A nanobody against a DinB family protein from Lysobacter

The starting design was a nanobody of 117 residues that sat against its target, a DinB family protein from Lysobacter, mainly through its CDR2 and CDR3 loops. All structures and outcomes described here were computed, and none was confirmed by experiment.

Target sequence: MQQSIAALIAALAQFPQHLRTHYATIPPARARFRPATWDGCPSEHFDPLEQLWHVRDIERDGYHVRFRRTLEEDAPVLADIDSYALAASKGERGTAEQALDEFADARAHTVGMLSALTAEQLDRPAQFEGYGPITVRGLMHLLCSHDHQHLSGLQWLAAKGQE

Starting nanobody: EVQLVESGGGLVQPGGSLRLSCVGSGRSISLYNIGWYRQAPGQEPEFLARILRDGSTNYADSVKGRFTISRDLAKSTVYLQMDYLKPEDTAVYYCNASLEPDSLKAWGQGTQVTVSS

Predicted complex (target, then binder):
Amino acid sequence: MQQSIAALIAALAQFPQHLRTHYATIPPARARFRPATWDGCPSEHFDPLEQLWHVRDIERDGYHVRFRRTLEEDAPVLADIDSYALAASKGERGTAEQALDEFADARAHTVGMLSALTAEQLDRPAQFEGYGPITVRGLMHLLCSHDHQHLSGLQWLAAKGQE
Amino acid sequence: EVQLVESGGGLVQPGGSLRLSCVGSGRSISLYNIGWYRQAPGQEPEFLARILRDGSTNYADSVKGRFTISRDLAKSTVYLQMDYLKPEDTAVYYCNASLEPDSLKAWGQGTQVTVSS
Repeated sequence: MQQSIAALIAALAQFPQHLRTHYATIPPARARFRPATWDGCPSEHFDPLEQLWHVRDIERDGYHVRFRRTLEEDAPVLADIDSYALAASKGERGTAEQALDEFADARAHTVGMLSALTAEQLDRPAQFEGYGPITVRGLMHLLCSHDHQHLSGLQWLAAKGQE
Repeated sequence: EVQLVESGGGLVQPGGSLRLSCVGSGRSISLYNIGWYRQAPGQEPEFLARILRDGSTNYADSVKGRFTISRDLAKSTVYLQMDYLKPEDTAVYYCNASLEPDSLKAWGQGTQVTVSS
């Protein structure tokens, strides 16, 4: 059964490089590209630079907090985060390279913590506000889903920019 | 993609009841988790209730026992039944659609509820 989470942890560990690789396909001049319409966008309507900073913000302000509270508290109520409000709260941001580096560092912390968990810890419960019960294991799946939502958004932007 | 329109708001006396409707179009409402929120002037938006794709429901503690969320997929509609209304329930009520937590949400325009004698 530990093998069932090993693949998920490996995917989480590899994602910073995937994000970096796909961002690199976008010319620097298009880092703030915004298309005329967003029909079909698989993520929030973030430009390429905003996509990077959002993934970093969700890691530190979302998932670090969610994992910590679920491991330390009895069935905590975890907040659903409004992505646009989170981005607005940050003010001016740095470069794409800074975002990618900060995300990779934050993800390494997540992977290190998850790799040390016992089976009992993986089954610890929380309540996700408005969505119901979830476990640490469930949060890992949601994080992986969120990663790929924003990778898809970035890929969509890359394709739109060539039109 | 999915578009949502709220209706059913209005003026009601304390202790009264209202049923709000959230009608979806463009995409099947069955594809989404549908939530109700409210926002009073000068206040942050407040989560009230959500019905998930599988039909299960979740409520904020502040309204549990007084508000009931339900849906009629044939009519592409999610309802919020509000009972025992208080002046503190006065707000603009919004519905939204989402696929999962932290995902992009589609919002309706809102409907005003005023609880006053």

Residues are numbered sequentially along each chain, without an antibody scheme. The binder's Asn33, Arg50, Leu52, Asn58, Ser98 and Pro101 gathered around target Tyr131. From CDR3, Glu100 hydrogen-bonded to target Ser145 and Leu104 rested on target Ser43 and Glu44, while Asp102 and Lys105 formed salt bridges with target Arg66 and Asp80, respectively. Each mutant was made from the best design so far, called the template, and compared with it.

The first mutant combined Asn58 to Pro with Asp102 to Gly, and its predicted grip on the target loosened sharply. Asn58 had hydrogen-bonded to the backbone of target Gly130 and Gly132. Proline cannot donate such bonds, and glycine cannot form a salt bridge with target Arg66. No reliable pose emerged, and either substitution could have been responsible.

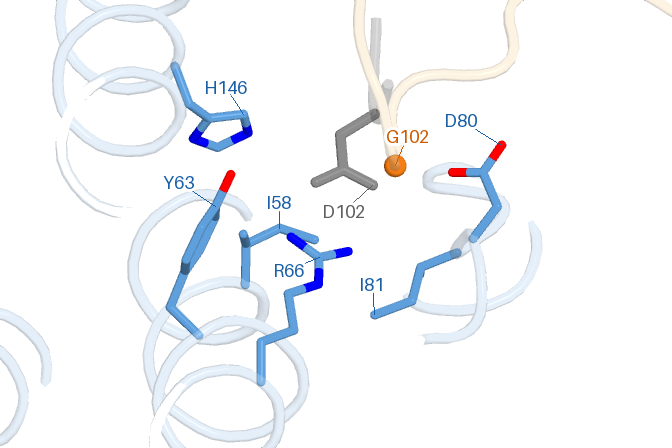
Asp102 to Gly near target Ile58, Arg66 and Asp80, with the old side chain in gray, the new residue in orange and target residues in blue. The close-ups each come from a single predicted structure, whose polar contacts are dashed; the discussion ignores those that don't recur across predictions.

Asn58 to Asp was a predicted loss for binding. The mutant could not be placed with confidence. Aspartate keeps the shape of asparagine but replaces its hydrogen-bond donor with a negative charge, which probably suited the backbone carbonyls of the target's glycines poorly.

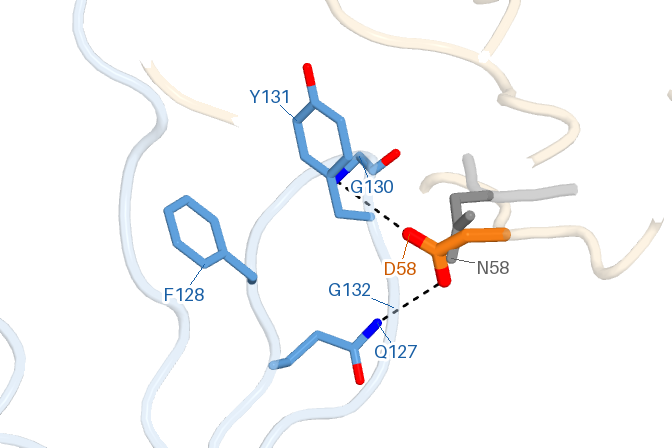
Asn58 to Asp beside target Gly130, Tyr131 and Gly132.

For this binder, Leu104 to His was predicted to help binding. Where leucine had lain against target Ser43 and Glu44, histidine met target Tyr84 and used its backbone to hydrogen-bond with target Glu44 and Ser83. Elsewhere, binder Phe47, Asp102 and Lys105 gained contacts with target Glu129, Ile58 and Ile81, respectively, so the benefit may have come from a better seating of the whole interface. This mutant became the template.

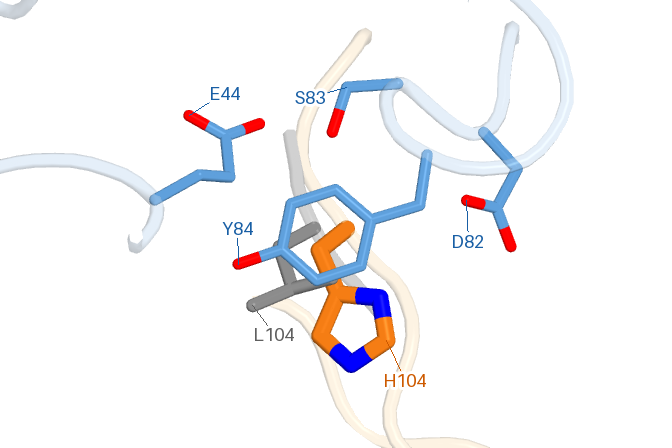
Leu104 to His near target Glu44, Ser83 and Tyr84, with the old binder laid onto the new pose.

With Asp102 to Leu, the modelled grip slackened greatly. The aspartate had touched target Ile58, paired with target Arg66 and bonded through its backbone to target Asp80. Leucine yielded no dependable pose, suggesting that a hydrocarbon could not stand in for the carboxylate among these charged neighbors.

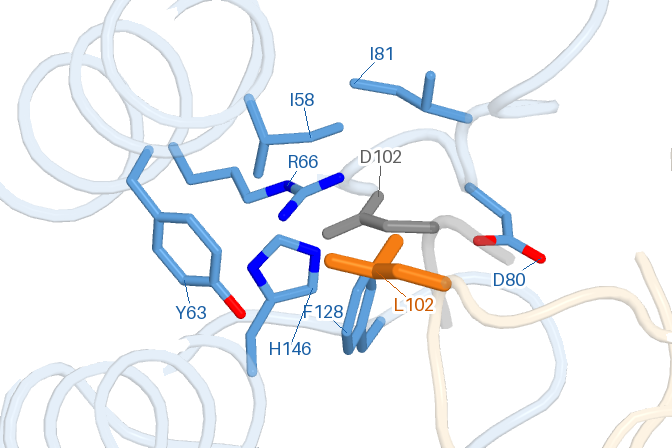
Asp102 to Leu among target Ile58, Arg66 and Asp80.

Asn58 to Gly with Pro101 to Lys was a large computed loss for binding. In the template, Pro101 had nestled against target Phe128 and Tyr131, and Asn58 had lain along target Gly130 to Gly132. The mutant's placement was uncertain. Lysine may have brought an unwelcome charge to the aromatic patch, but the removal of the asparagine side chain could also have contributed.

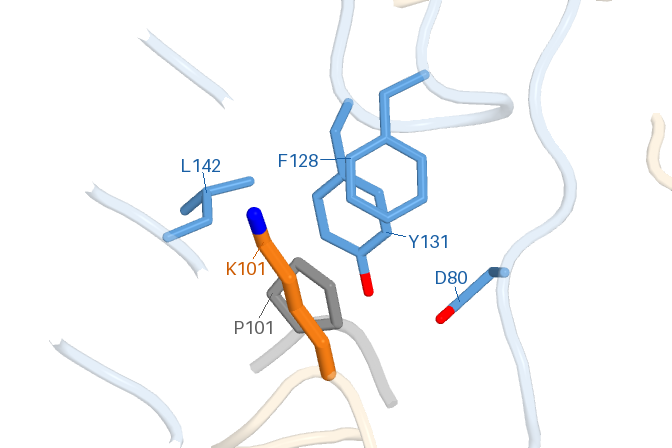
Pro101 to Lys near target Phe128, Tyr131 and Leu142, with the mutant laid onto the template's pose.

Asn58 to Tyr was binding-neutral in the prediction. Tyrosine gave up the hydrogen bond to the backbone of target Gly132 but spread over the target from Gly130 to Pro133, while other contacts came and went. Broader packing plausibly offset the missing bond. The template kept its asparagine.

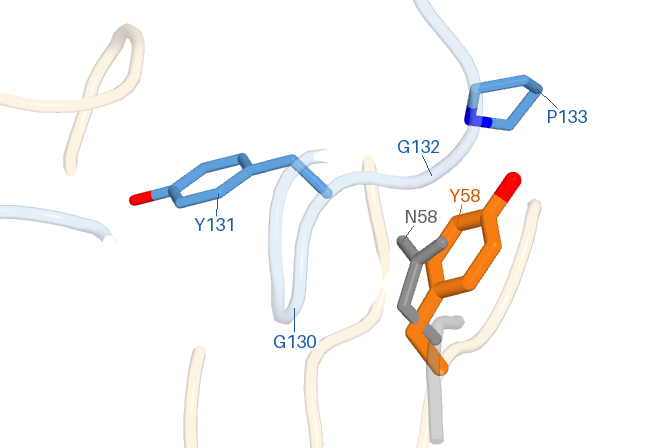
Asn58 to Tyr alongside target Gly130, Tyr131, Gly132 and Pro133.

The mutant carrying Asp102 to Ser and Ser103 to Arg was expected to grip far more loosely. It lacked the charge that had paired with target Arg66, and it put a long cation where binder Ser103 had made a backbone-to-backbone hydrogen bond with target Ser83. Crowding was a possible cause, although there was no trustworthy pose to show it.

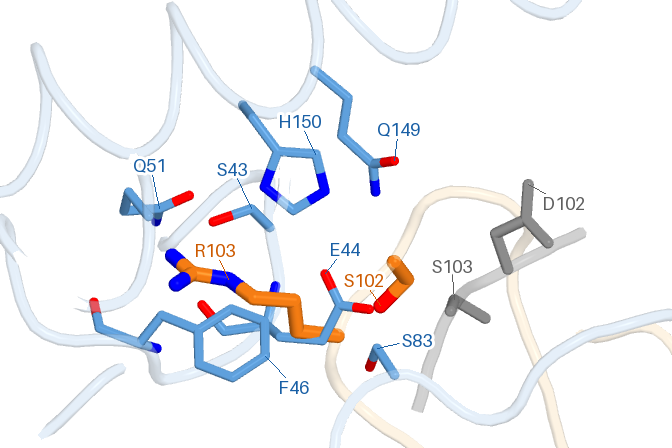
Asp102 to Ser and Ser103 to Arg, laid onto the template's pose, with target Glu44, Ser83 and Gln149.

Ser98 to Phe with Pro101 to Phe was a heavy loss for predicted binding. Ser98 had hydrogen-bonded to target Tyr131, and Pro101 had fitted against that ring and target Phe128. The mutant found no convincing placement, perhaps because two bulky rings could not occupy space suited to compact residues.

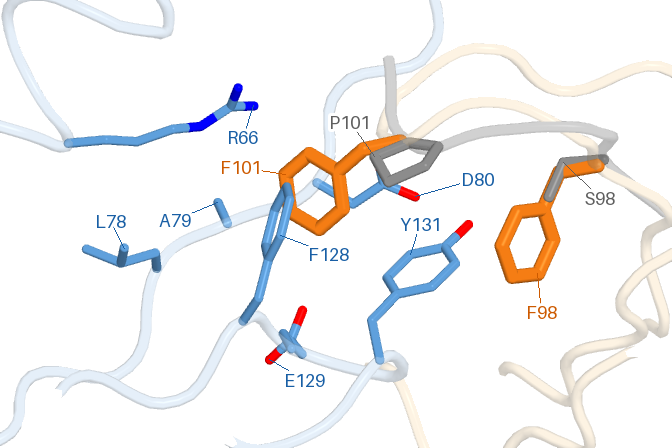
Ser98 to Phe and Pro101 to Phe near target Asp80, Phe128 and Tyr131, superposed on the template's pose.

On its own, Asp102 to Ser hindered modelled binding. Serine hydrogen-bonded to target Arg66 and Asp80 and to the backbone of target Ile81, but the salt bridge was gone. Binder His104 also left target Tyr84, and binder Lys105 lost its pairing with target Asp80. A small hydroxyl apparently replaced the carboxylate only in part. The steeper fall of the earlier double mutant suggested that Arg103 had added harm of its own.

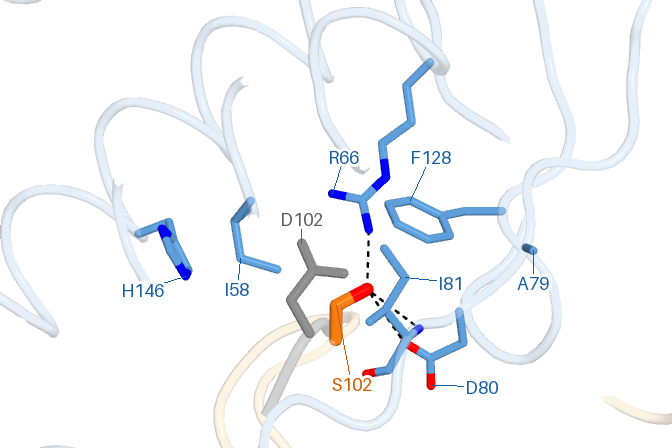
Asp102 to Ser among target Arg66, Asp80 and Ile81.

With Ser103 to Pro and Lys105 to His, the predicted grip weakened severely. Proline restricts the backbone and lacks an amide hydrogen, which might have disturbed the bond to target Ser83. Histidine, shorter than lysine and mostly neutral, was unlikely to keep the salt bridge to target Asp80. No firm pose was available to test either idea.

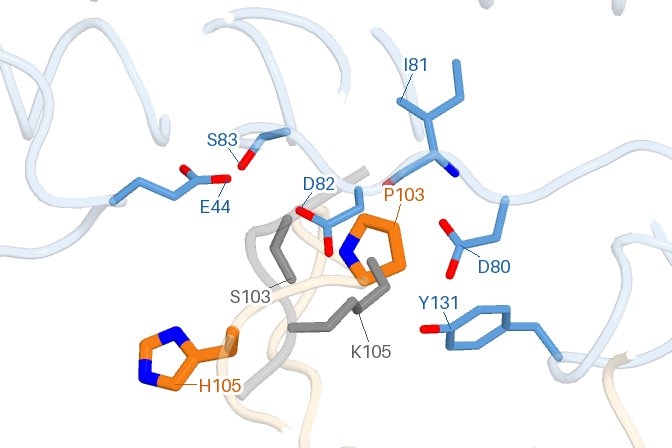
Ser103 to Pro and Lys105 to His near target Asp80, Asp82 and Ser83, laid onto the template's pose.

Glu100 to Phe with Lys105 to Arg was a computed loss for binding. Glutamate had only grazed target Tyr131, whereas phenylalanine lay on target Gln149. Arginine kept the salt bridge to target Asp80 but lacked lysine's hydrogen bond to the backbone of target Ile81. The binder also shifted, and the contacts did not clearly explain the decline.

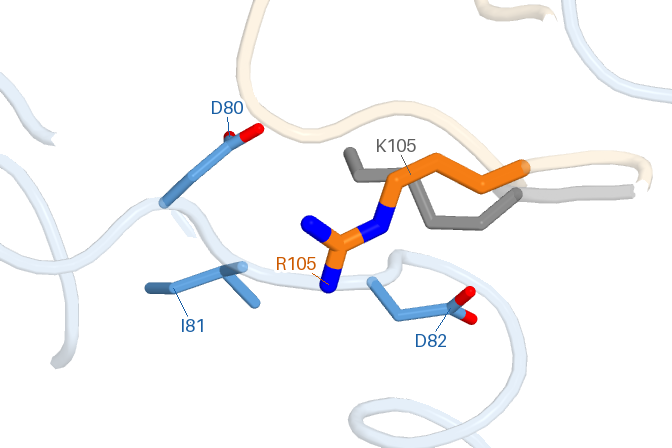
Lys105 to Arg beside target Asp80, Ile81 and Asp82.

Asp102 to Asn was predicted to hinder binding greatly, and it left the pose unresolved. Asparagine nearly matches aspartate in size, so the result pointed to charge: attraction to target Arg66 seemed to outweigh any repulsion from nearby target Asp80. Charge alone did not explain why serine, also neutral, had cost less.

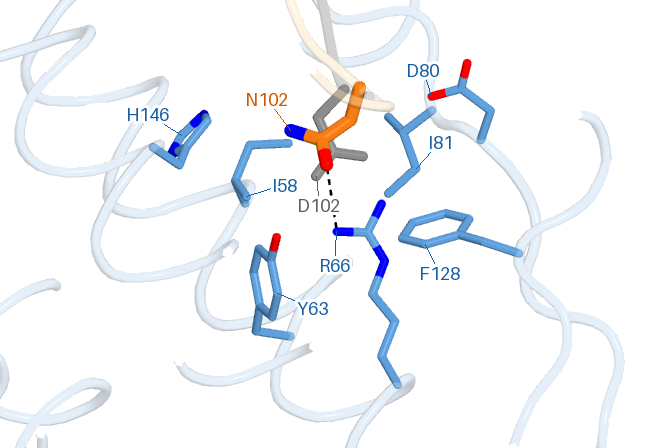
Asp102 to Asn among target Ile58, Arg66 and Asp80.

The modelled grip of the mutant with Arg50 to Lys and Lys105 to Leu tightened. Lys50 kept arginine's packing against target Gly130 and Tyr131, adding a hydrogen bond to that tyrosine and a salt bridge to target Asp80. Position 105 gave up its own bridge to that aspartate and settled against target Glu44. The target's Asp80 had thus changed partners, from CDR3 to CDR2. Both substitutions joined His104 in the template.

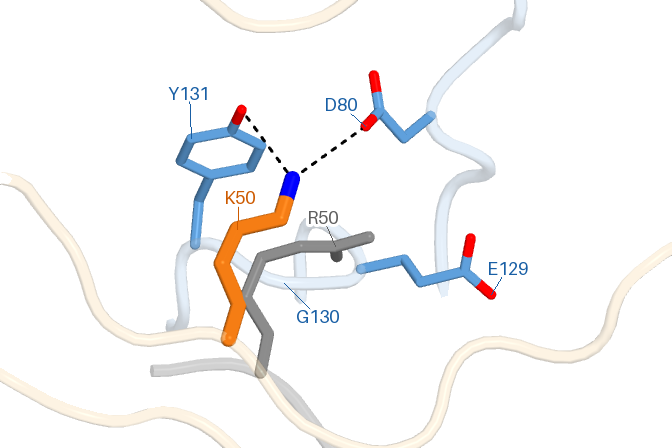
Arg50 to Lys near target Asp80, Gly130 and Tyr131.

Asn33 to Leu with Leu105 to His was a large predicted loss for binding. Leu33 leaned on target Tyr131, which asparagine had scarcely reached, and His105 turned from target Glu44 toward target Asp80 and Asp82. The binder moved, losing the hydrogen bonds from Ser98 to target Tyr131 and from Asp102 to the backbone of target Ile81. The new contacts may have come at the expense of the overall fit.

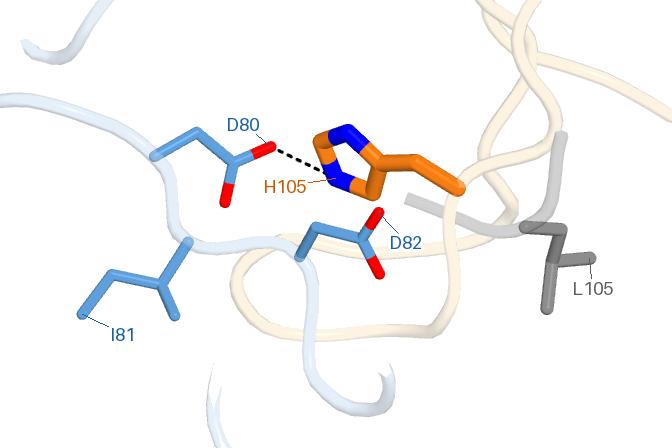
Leu105 to His beside target Asp80, Ile81 and Asp82, with the old binder laid onto the new pose.

Glu100 to Met with Leu105 to Ile helped computed binding. Glutamate had by then rested on target Gln149, and methionine extended across target Ser145, His146 and Gln149. Isoleucine kept leucine's contact with target Glu44. A flexible, uncharged chain plausibly suited the helix surface, although neither substitution was tested alone. Both were carried into the template.

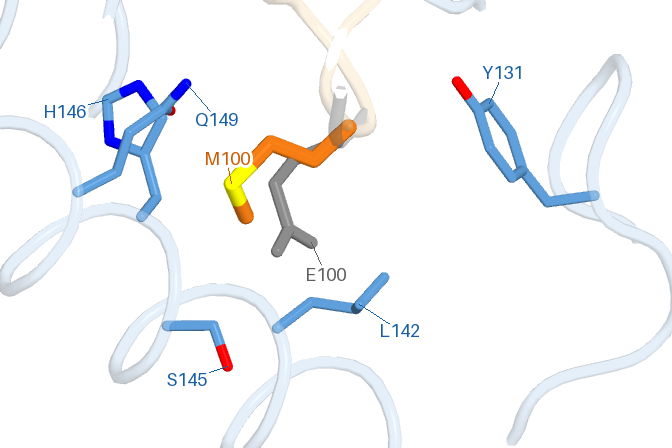
Glu100 to Met against target Ser145, His146 and Gln149.

With Lys50 to Arg, the predicted grip loosened. Arginine retained the salt bridge to target Asp80 and still touched target Tyr131, but it lost the hydrogen bond to that tyrosine and the contact with target Gly130. This reversal isolated position 50 and suggested that lysine's compact ammonium group fitted better than a broad guanidinium of the same charge. The lysine stayed.

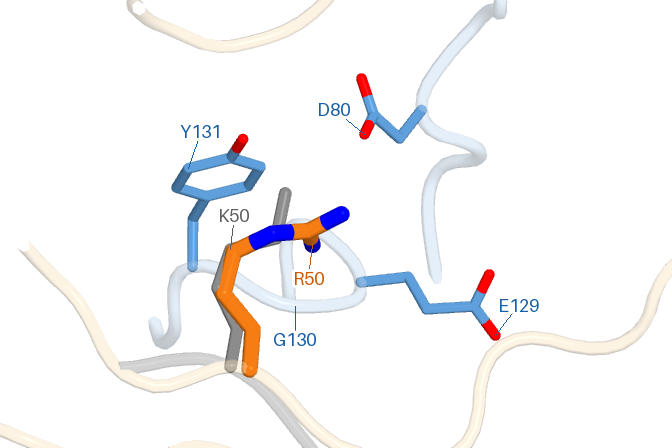
Lys50 to Arg near target Asp80, Gly130 and Tyr131.

The best design therefore carried Arg50 to Lys, Glu100 to Met, Leu104 to His and Lys105 to Ile. Its predicted binding was far better than that of the starting nanobody, and its interface was modelled with confidence.

Final nanobody: EVQLVESGGGLVQPGGSLRLSCVGSGRSISLYNIGWYRQAPGQEPEFLAKILRDGSTNYADSVKGRFTISRDLAKSTVYLQMDYLKPEDTAVYYCNASLMPDSHIAWGQGTQVTVSS

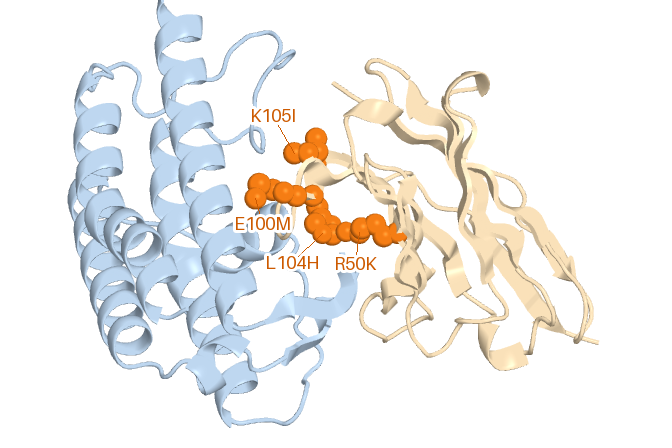
The whole final complex, with the target in pale blue, the binder in pale orange and the side chains that differ from the start as orange spheres.

The predictions favored a binder that surrounded target Tyr131 while pairing with the charges of target Arg66 and Asp80. The clearest preference was for aspartate at binder position 102, opposite the arginine, and lysine was preferred to arginine at 50, where it reached both the aspartate and the tyrosine. The binder's compact Ser98 and Pro101 lined the aromatic patch, and position 58 accepted asparagine or tyrosine. Histidine outdid leucine at 104, lying finally against target Asp80 and Asp82. Methionine at 100 and an aliphatic residue at 105 were also favored, though only on the evidence of paired substitutions.

The predictions argued against neutral replacements at binder position 102 and against aspartate at 58. With less certainty, because the changes came in pairs, they disfavored bulky side chains at 98 and 101, arginine or proline at 103, and histidine at 105.